Mutating a minibinder against aminoglycoside phosphotransferase

The target is aminoglycoside phosphotransferase from Bacillales: MTQPEQEEQLTGGNVSDVSRIGDTVRREQKPDSERIHRLLHHLEKRGFTGSSRFLGIDAQNREIVSYIEGEAGNYPLQPYMRSDIVLEETARLLRAYHEAAADFPIPNEWQPLDGTPEPLELICHNDFAVYNVIFQNERPVGIIDFDVAAPGPRIWDIAYTMYTFVPLSRHQMTAEGETRFYDAVEDQEQIRRRVKLFLSAYGEPELQGDLYGTVLLRVEALIKTIHRKAAEGDIAFQRMVDEGHVTHYEQEIDFLKREGADWFR

The starting binder: SISSLIRAIARGEGLEEALDAIERRLEPGAESSSAIARALRAVRNQKASENRDEEHRQALSHSLMHFFRNAERGYVVLPEPR

Structure prediction before any mutation:
């Protein structure tokens, strides 16, 4: 009989109770974990290969999910992660997720997050962003972190994916770790081109007219959640305010109002 | 701790000791070590630019927040001490 594989704590023990055993990850369950497990199972049944699979509950009542091999799009990003090819393939991955999720019945108890517009078409990932995408051989193959998944329209996910991947943000970190701010002379035409490229690869080029307003609403929604949770006394969200994250997103909104409308015409 | 590093980056205090402690845990060439090495380079580049304004500091802090949240959620593996 083989020896059990050694359990390895992934975060150094001080931040979370996540560990890896072989090709699987163990994680402490949350009150809403069960609905995420049902979604992951549904995605697997529909043939979506981009998400972790839910594999069960261990003897310590932790959830077991499959590990997606590869590297995450952690900042500072590598140059290939900003390429047109990665942009197009990420759009196709998001479309594949939405197609697999489209017929998942939305449970009554699963409410949309702050600021989410109608219609509630499917369970949006709500964080389908470069730092949650897994790459193999310089190609996007997976998406992690369904913790904030909630009902919403497809365009809600599209807006946030583009915000991090085009990107539509006021600044970006270079591969060398320097902060580079938007420059209309250098960036404006590239952003217009990449917006169209993403929508074409996703298969809905006509959404371009609705995207600018949706991107603004999407960044505003981040602020709404932070304010609500901080006002409710959540220490982590109060700390986010103290560390300047609301100010950061306010600056992003101001930037998008000044520069962003033209990118979507 | 990772939380202590995030707070040090945001405040610019005790950062050198925290960076050195993490750097001693890195193994050259490992995929996870490469991502951590890139993040450490970003922090050192900000520090080398002593007169960086508040906008640069906020931008770095926000980008690294996402990196460390992935570590907290188990999607980034910290290297073990050598």
């Amino acid at each position: 009989m083989t020896q059990p594989e050694q359990e390895e704590q992934l975060t150094g023990g001080n931040v979370s109770d996540v560990s890896r055993i072989g090709d699987t990850v163990r994680r402490e369950q949350k009150p809403d974990s069960e609905r995420i497990h049902r979604l992951l199972h549904h995605l697997e049944k529909r043939g979506f290969t981009g998400s972790s699979r839910f594999l069960g509950i261990d003897a310590q009542n932790r959830e077991i999910v499959s590990y997606i091999e590869g590297e995450a799009g952690n900042y500072p990003l590598q140059p290939y992660m900003r390429s047109d090819i990665v942009l197009e393939e990420t759009a196709r991955l998001l479309r594949a997720y939405h197609e697999a999720a489209a017929d998942f019945p939305i449970p009554n108890e699963w409410q949309p997050l702050d600021g989410t517009p109608e219609p509630l078409e499917l369970i949006c990932h709500n964080d389908f962003a470069v730092y949650n995408v897994i790459f193999q051989n310089e190609r996007p193959v997976g998406i992690i972190d369904f913790d904030v998944a909630a009902p919403g329209p497809r365009i809600w996910d599209i807006a946030y994916t583009m915000y991090t991947f085009v990107p539509l943000s006021r600044h970006q970190m270079t591969a060398e770790g320097e902060t580079r701010f938007y420059d209309a002379v250098e960036d404006q035409e590239q952003i217009r081109r990449r917006v169209k490229l993403f929508l074409s690869a996703y298969g809905e080029p006509e959404l371009q007219g609705d995207l600018y307003g949706t991107v603004l609403l999407r960044v505003e929604a981040l602020i709404k959640t932070i304010h609500r949770k901080a006002a409710e006394g959540d220490i982590a969200f109060q700390r986010m305010v103290d560390e300047g994250h609301v100010t950061h997103y306010e600056q992003e909104i101001d930037f998008l109002k000044r520069e962003g409308a033209d990118w979507f015409r | 701790s990772i939380s202590s590093l995030i707070r040090a980056i945001a405040r610019g205090e005790g950062l050198e000791e925290a960076l050195d402690a993490i750097e001693r845990r890195l193994e050259p060439g490992a995929e996870s070590s490469s991502a951590i090495a890139r993040a450490l380079r970003a922090v050192r580049n900000q520090k080398a630019s002593e007169n960086r304004d508040e906008e640069h500091r906020q931008a770095l802090s926000h980008s690294l927040m996402h990196f460390f949240r992935n570590a907290e959620r188990g999607y980034v593996v910290l290297p073990e001490p050598r």

All structures and outcomes here are computed rather than measured, and real binding may differ.

1. The binder's A42 rests against target M173 and G177. What does A42I do? Prediction: computed binding goes down, and the starting design remains the incumbent. The mutant has no reliable placement on the target, perhaps because a branched side chain needs more room than alanine leaves.

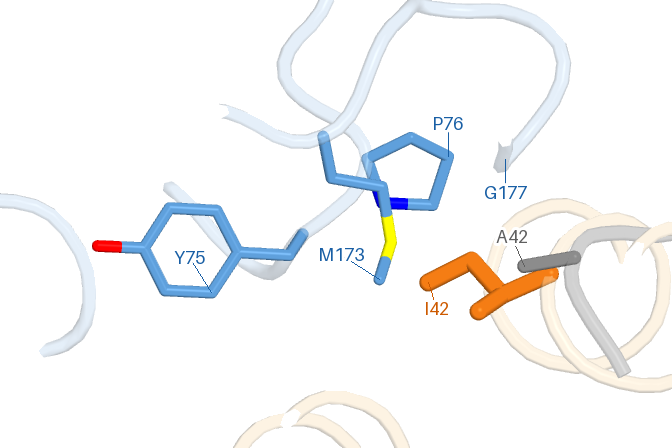
A42I beside target M173 and G177, with the old side chain gray, the new one orange and target residues blue. Only one of the repeated predictions is pictured each time, with dashes for its possible hydrogen bonds; the text goes by what most predictions agree on, which may be fewer bonds.

2. Binder R38 hydrogen-bonds to the backbone of target P76 and lies against P76 and Q78, while binder L78 grazes the target's L10–G12 loop. How do R38V and L78F fare together? Prediction: the pair scores below the incumbent and is dropped. Its docking is uncertain. Valine cannot supply arginine's hydrogen bond, though either mutation could be responsible.

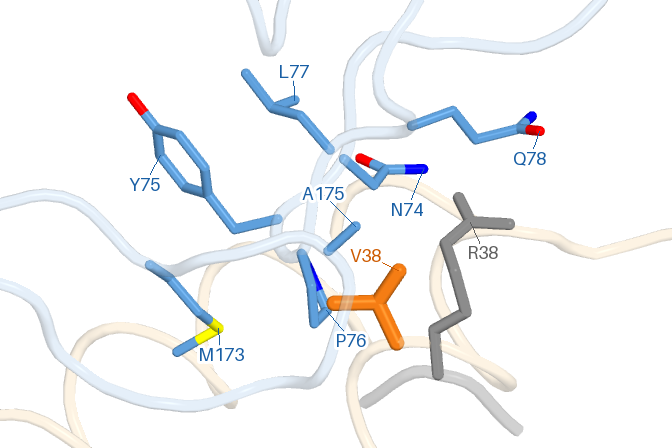
R38V near target P76, L77 and Q78.

3. Binder R73 forms salt bridges with target D145 and D147. What if R73K is combined with R38Q, at the arginine touching target P76 and Q78? Prediction: computed affinity is lower, so neither is kept. No dependable binding mode emerges. Both side chains remain polar but are shorter, so lost reach may matter.

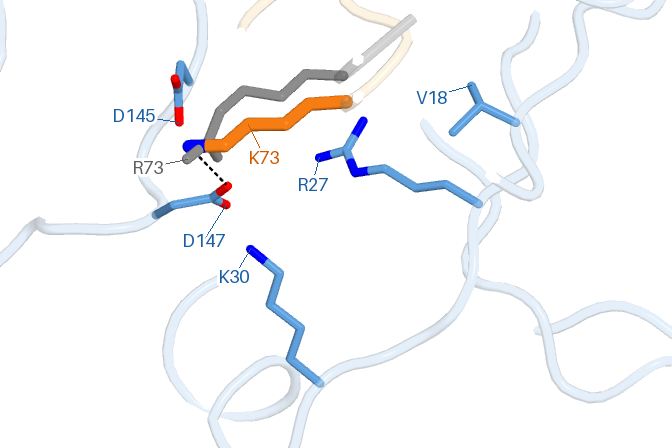
R73K near target D145 and D147.

4. Binder H56 sits against target T179 and F181. Binder E72 touches target V15 and S16, its backbone hydrogen-bonding to S16. What follows from H56R with E72R? Prediction: computed binding goes up, making this the incumbent. R56 hydrogen-bonds to the T179 backbone and still touches F181. R72 keeps the S16 bond, leans on target D17 and pairs backbones with it. A positive charge plausibly suits that acidic neighbor, but the two contributions are not separated here.

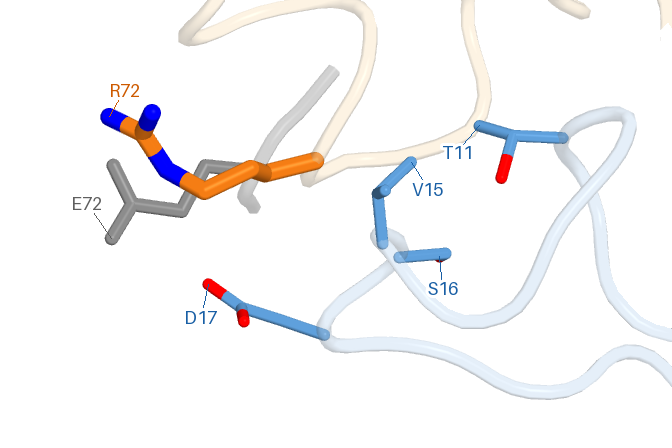
E72R beside target V15, S16 and D17.

5. Binder A42, which started against target M173 and G177, is still alanine. How does A42Y compare? Prediction: it scores far below the incumbent and is discarded. As with isoleucine, no convincing complex forms, which suggests that this spot has little room for bulk.

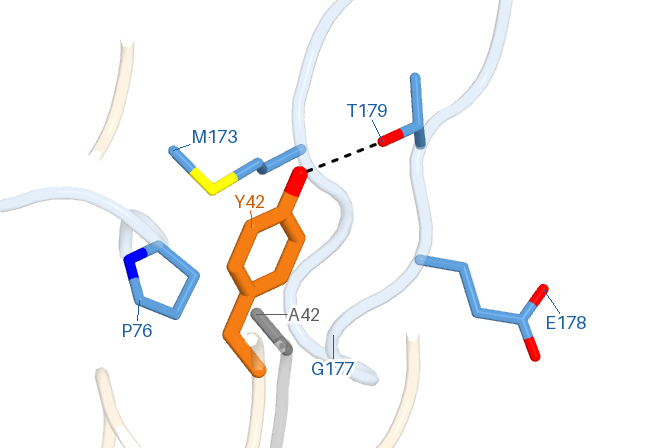
A42Y near target M173, G177 and E178.

6. Binder F67 now only brushes target N74 and Y75. What comes of F67M? Prediction: modelled affinity is lower, and phenylalanine stays. Methionine settles against target Y75 and M173, but the binder shifts and its R38 loses hold of target P76. The flexible side chain may gain local contact at the expense of the wider fit.

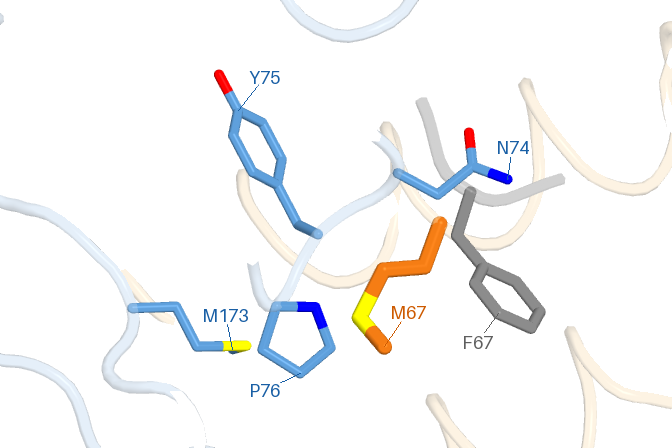
F67M near target N74, Y75 and M173.

7. Binder Q58 makes glancing contact with target G244, T247, H248 and Q251. Which way does Q58L move things? Prediction: computed binding goes up, and the mutant becomes the incumbent. Leucine nestles against G244, T247 and H248. A nonpolar side chain probably covers this helix face more readily than an amide, which must give up water to do so.

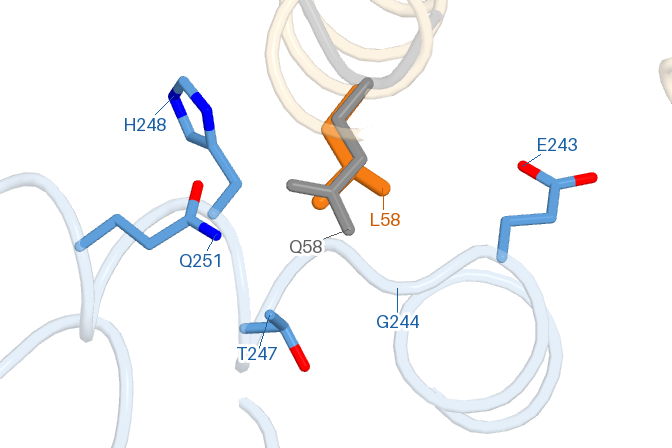
Q58L beside target G244, T247 and H248.

8. Binder L60 leans on target M173. What happens with L60R? Prediction: it scores about level with the incumbent, which is retained. The binder docks differently, with R60 forming a salt bridge to target D32 but also approaching the positive R35. Attraction and repulsion may offset each other, though the new orientation clouds the comparison.

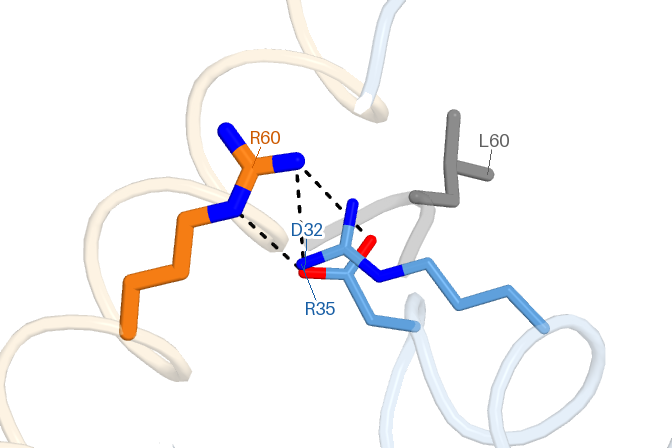
L60R with target D32 and R35.

9. Binder R56 lies along target T179 and F181, and binder L78 just reaches target T11. What about R56I with L78E? Prediction: computed affinity is much lower, and both are rejected. The binder shifts. I56 meets target M173 and T179 but leaves F181, while E78 only skims target G70 and E71. Losing arginine's long reach could contribute, as could the added negative charge.

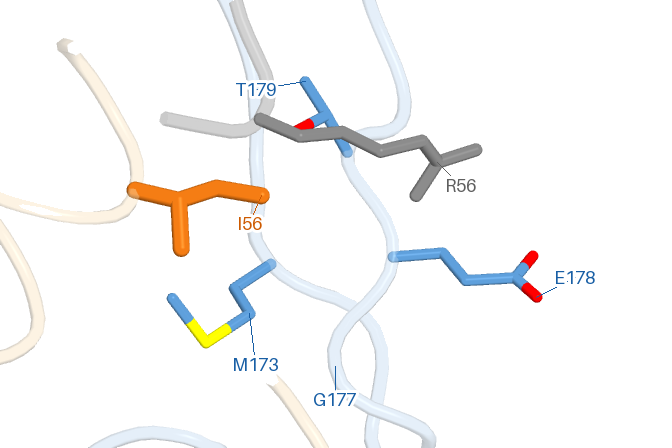
R56I near target M173 and T179.

10. Binder R38 now hydrogen-bonds to the backbones of target N74 and P76, and touches P76, L77, Q78 and A175. Binder E80 hardly meets target G12. Where do R38F and E80P lead? Prediction: computed binding goes down sharply, leaving the incumbent in place. In a shifted complex, F38 touches target P76 and M173 without those hydrogen bonds, and P80 makes no lasting contact. Every replacement of R38 has fared worse, hinting that arginine matters, although each came with a second mutation.

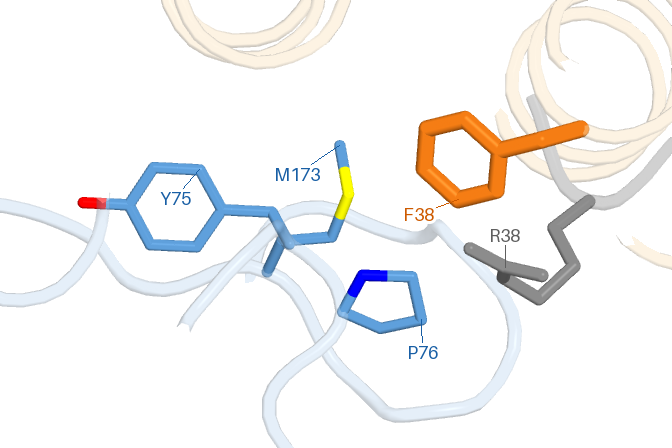
R38F near target Y75, P76 and M173.

11. Binder H62 touches target H248 and hydrogen-bonds to Y249. Binder R73 now has a hydrogen bond to target N132 and a salt bridge to D145. How do H62F and R73K perform? Prediction: the pair scores far above the incumbent and replaces it. F62 fits among target Y75, H245, H248 and Y249, while K73 preserves the arginine's contacts. Filling that aromatic cluster is the likelier explanation, but neither mutation is tested alone. R73K was also in round 3's losing pair, so that result did not rule it out.

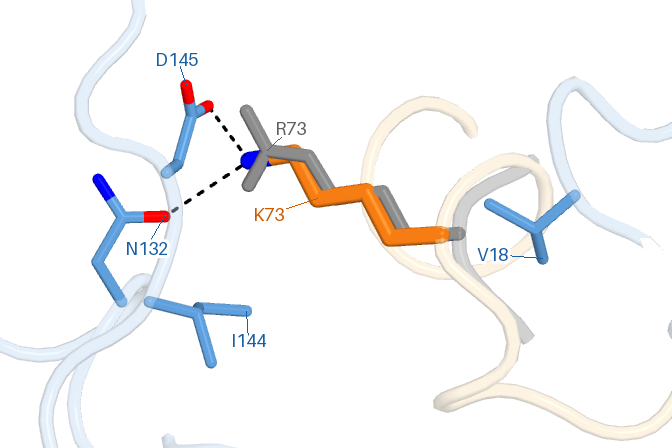
R73K beside target N132, I144 and D145.

12. Binder R11 is at the fringe of target D242, and binder N45 has no persistent target partner. What do R11Y and N45V bring? Prediction: modelled affinity is lower, so the incumbent stands. Y11 reaches target I235, and V45 meets G177 and E178. Meanwhile binder S32 loses its hydrogen bond to target N74, and binder A35 and I36 leave P76, which may outweigh the gains.

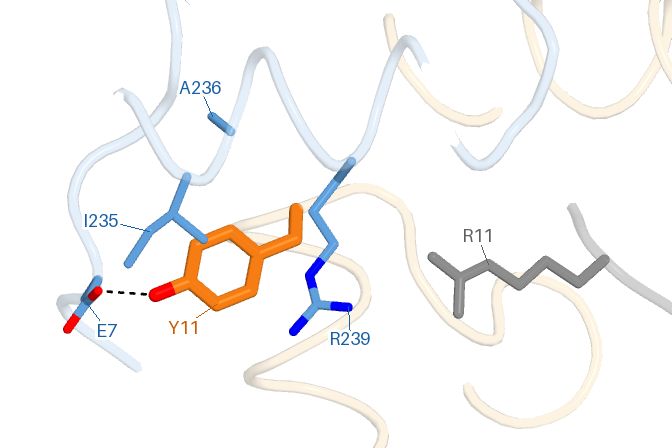
R11Y near target I235, A236 and R239.

13. And what of N45V alone, at that same unengaged binder asparagine? Prediction: it scores below the incumbent and is set aside. Valine again touches target G177 and E178, but the binder shifts, and its S3 and I6 lose target E243. A nonpolar group may sit poorly beside this acidic loop. N45V could thus account for round 12, leaving R11Y's effect unknown.

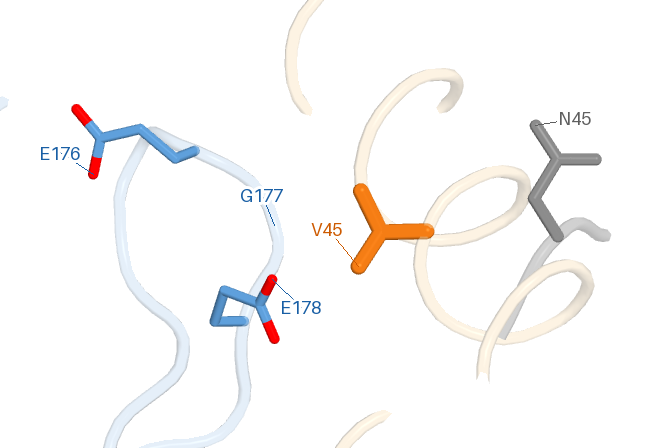
N45V beside target E176, G177 and E178.

14. Binder R72 pairs backbones with target D17 and lies near the like-charged target R239. What does returning to glutamate, R72E, do? Prediction: computed binding goes down steeply, and arginine stays. E72 bonds through its backbone to target S16, but the D17 pairing is gone. Repulsion from D17 probably outweighs any relief near R239, supporting a role for E72R in round 4.

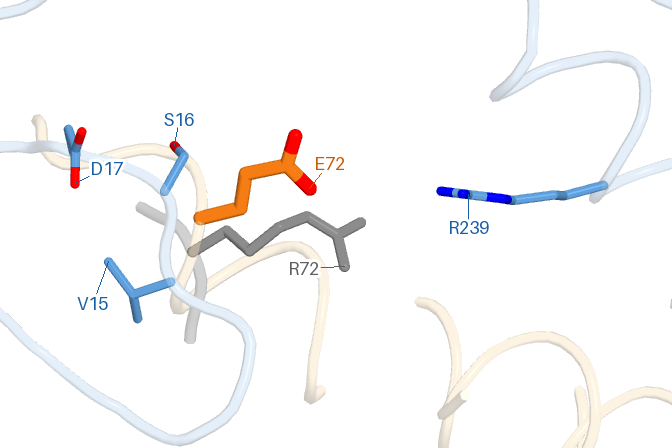
R72E near target S16, D17 and R239.

The best design comes from round 11. It carries H56R, Q58L, H62F, E72R and R73K, and scores far above the start, with a confidently predicted interface: SISSLIRAIARGEGLEEALDAIERRLEPGAESSSAIARALRAVRNQKASENRDEERRLALSFSLMHFFRNARKGYVVLPEPR

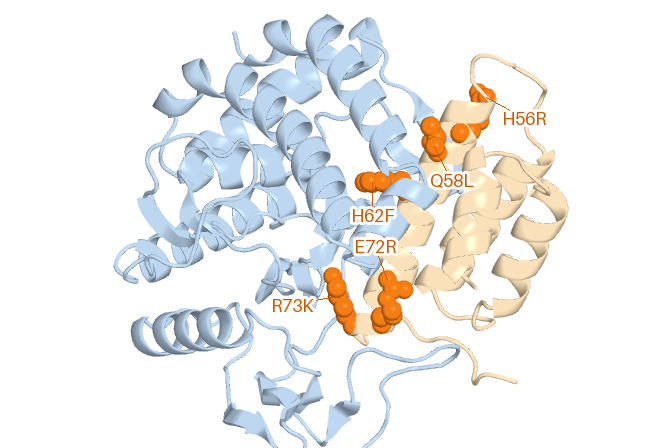
The final complex, with the target pale blue, the binder pale orange and the mutated side chains as orange spheres.

What does this target want? The predictions favor a binder whose fourth helix carries most of the interface, with leucine at 58 against target G244 and T247, and phenylalanine at 62 in the cluster of target Y75, H245, H248 and Y249. Around these they favor positive side chains: binder R72 by target D17, binder R69 and K73 by target D145, and binder R56 along target T179 and F181. The support for F62, K73 and R56 comes from paired mutations, and for R69 from modelled contacts alone.

They also favor keeping the binder's small A42, polar N45, aromatic F67 and, less certainly, R38. The changes to avoid are bulk at 42, valine at 45, a negative charge at 72, and those that add a local contact while pulling the binder off its existing ones.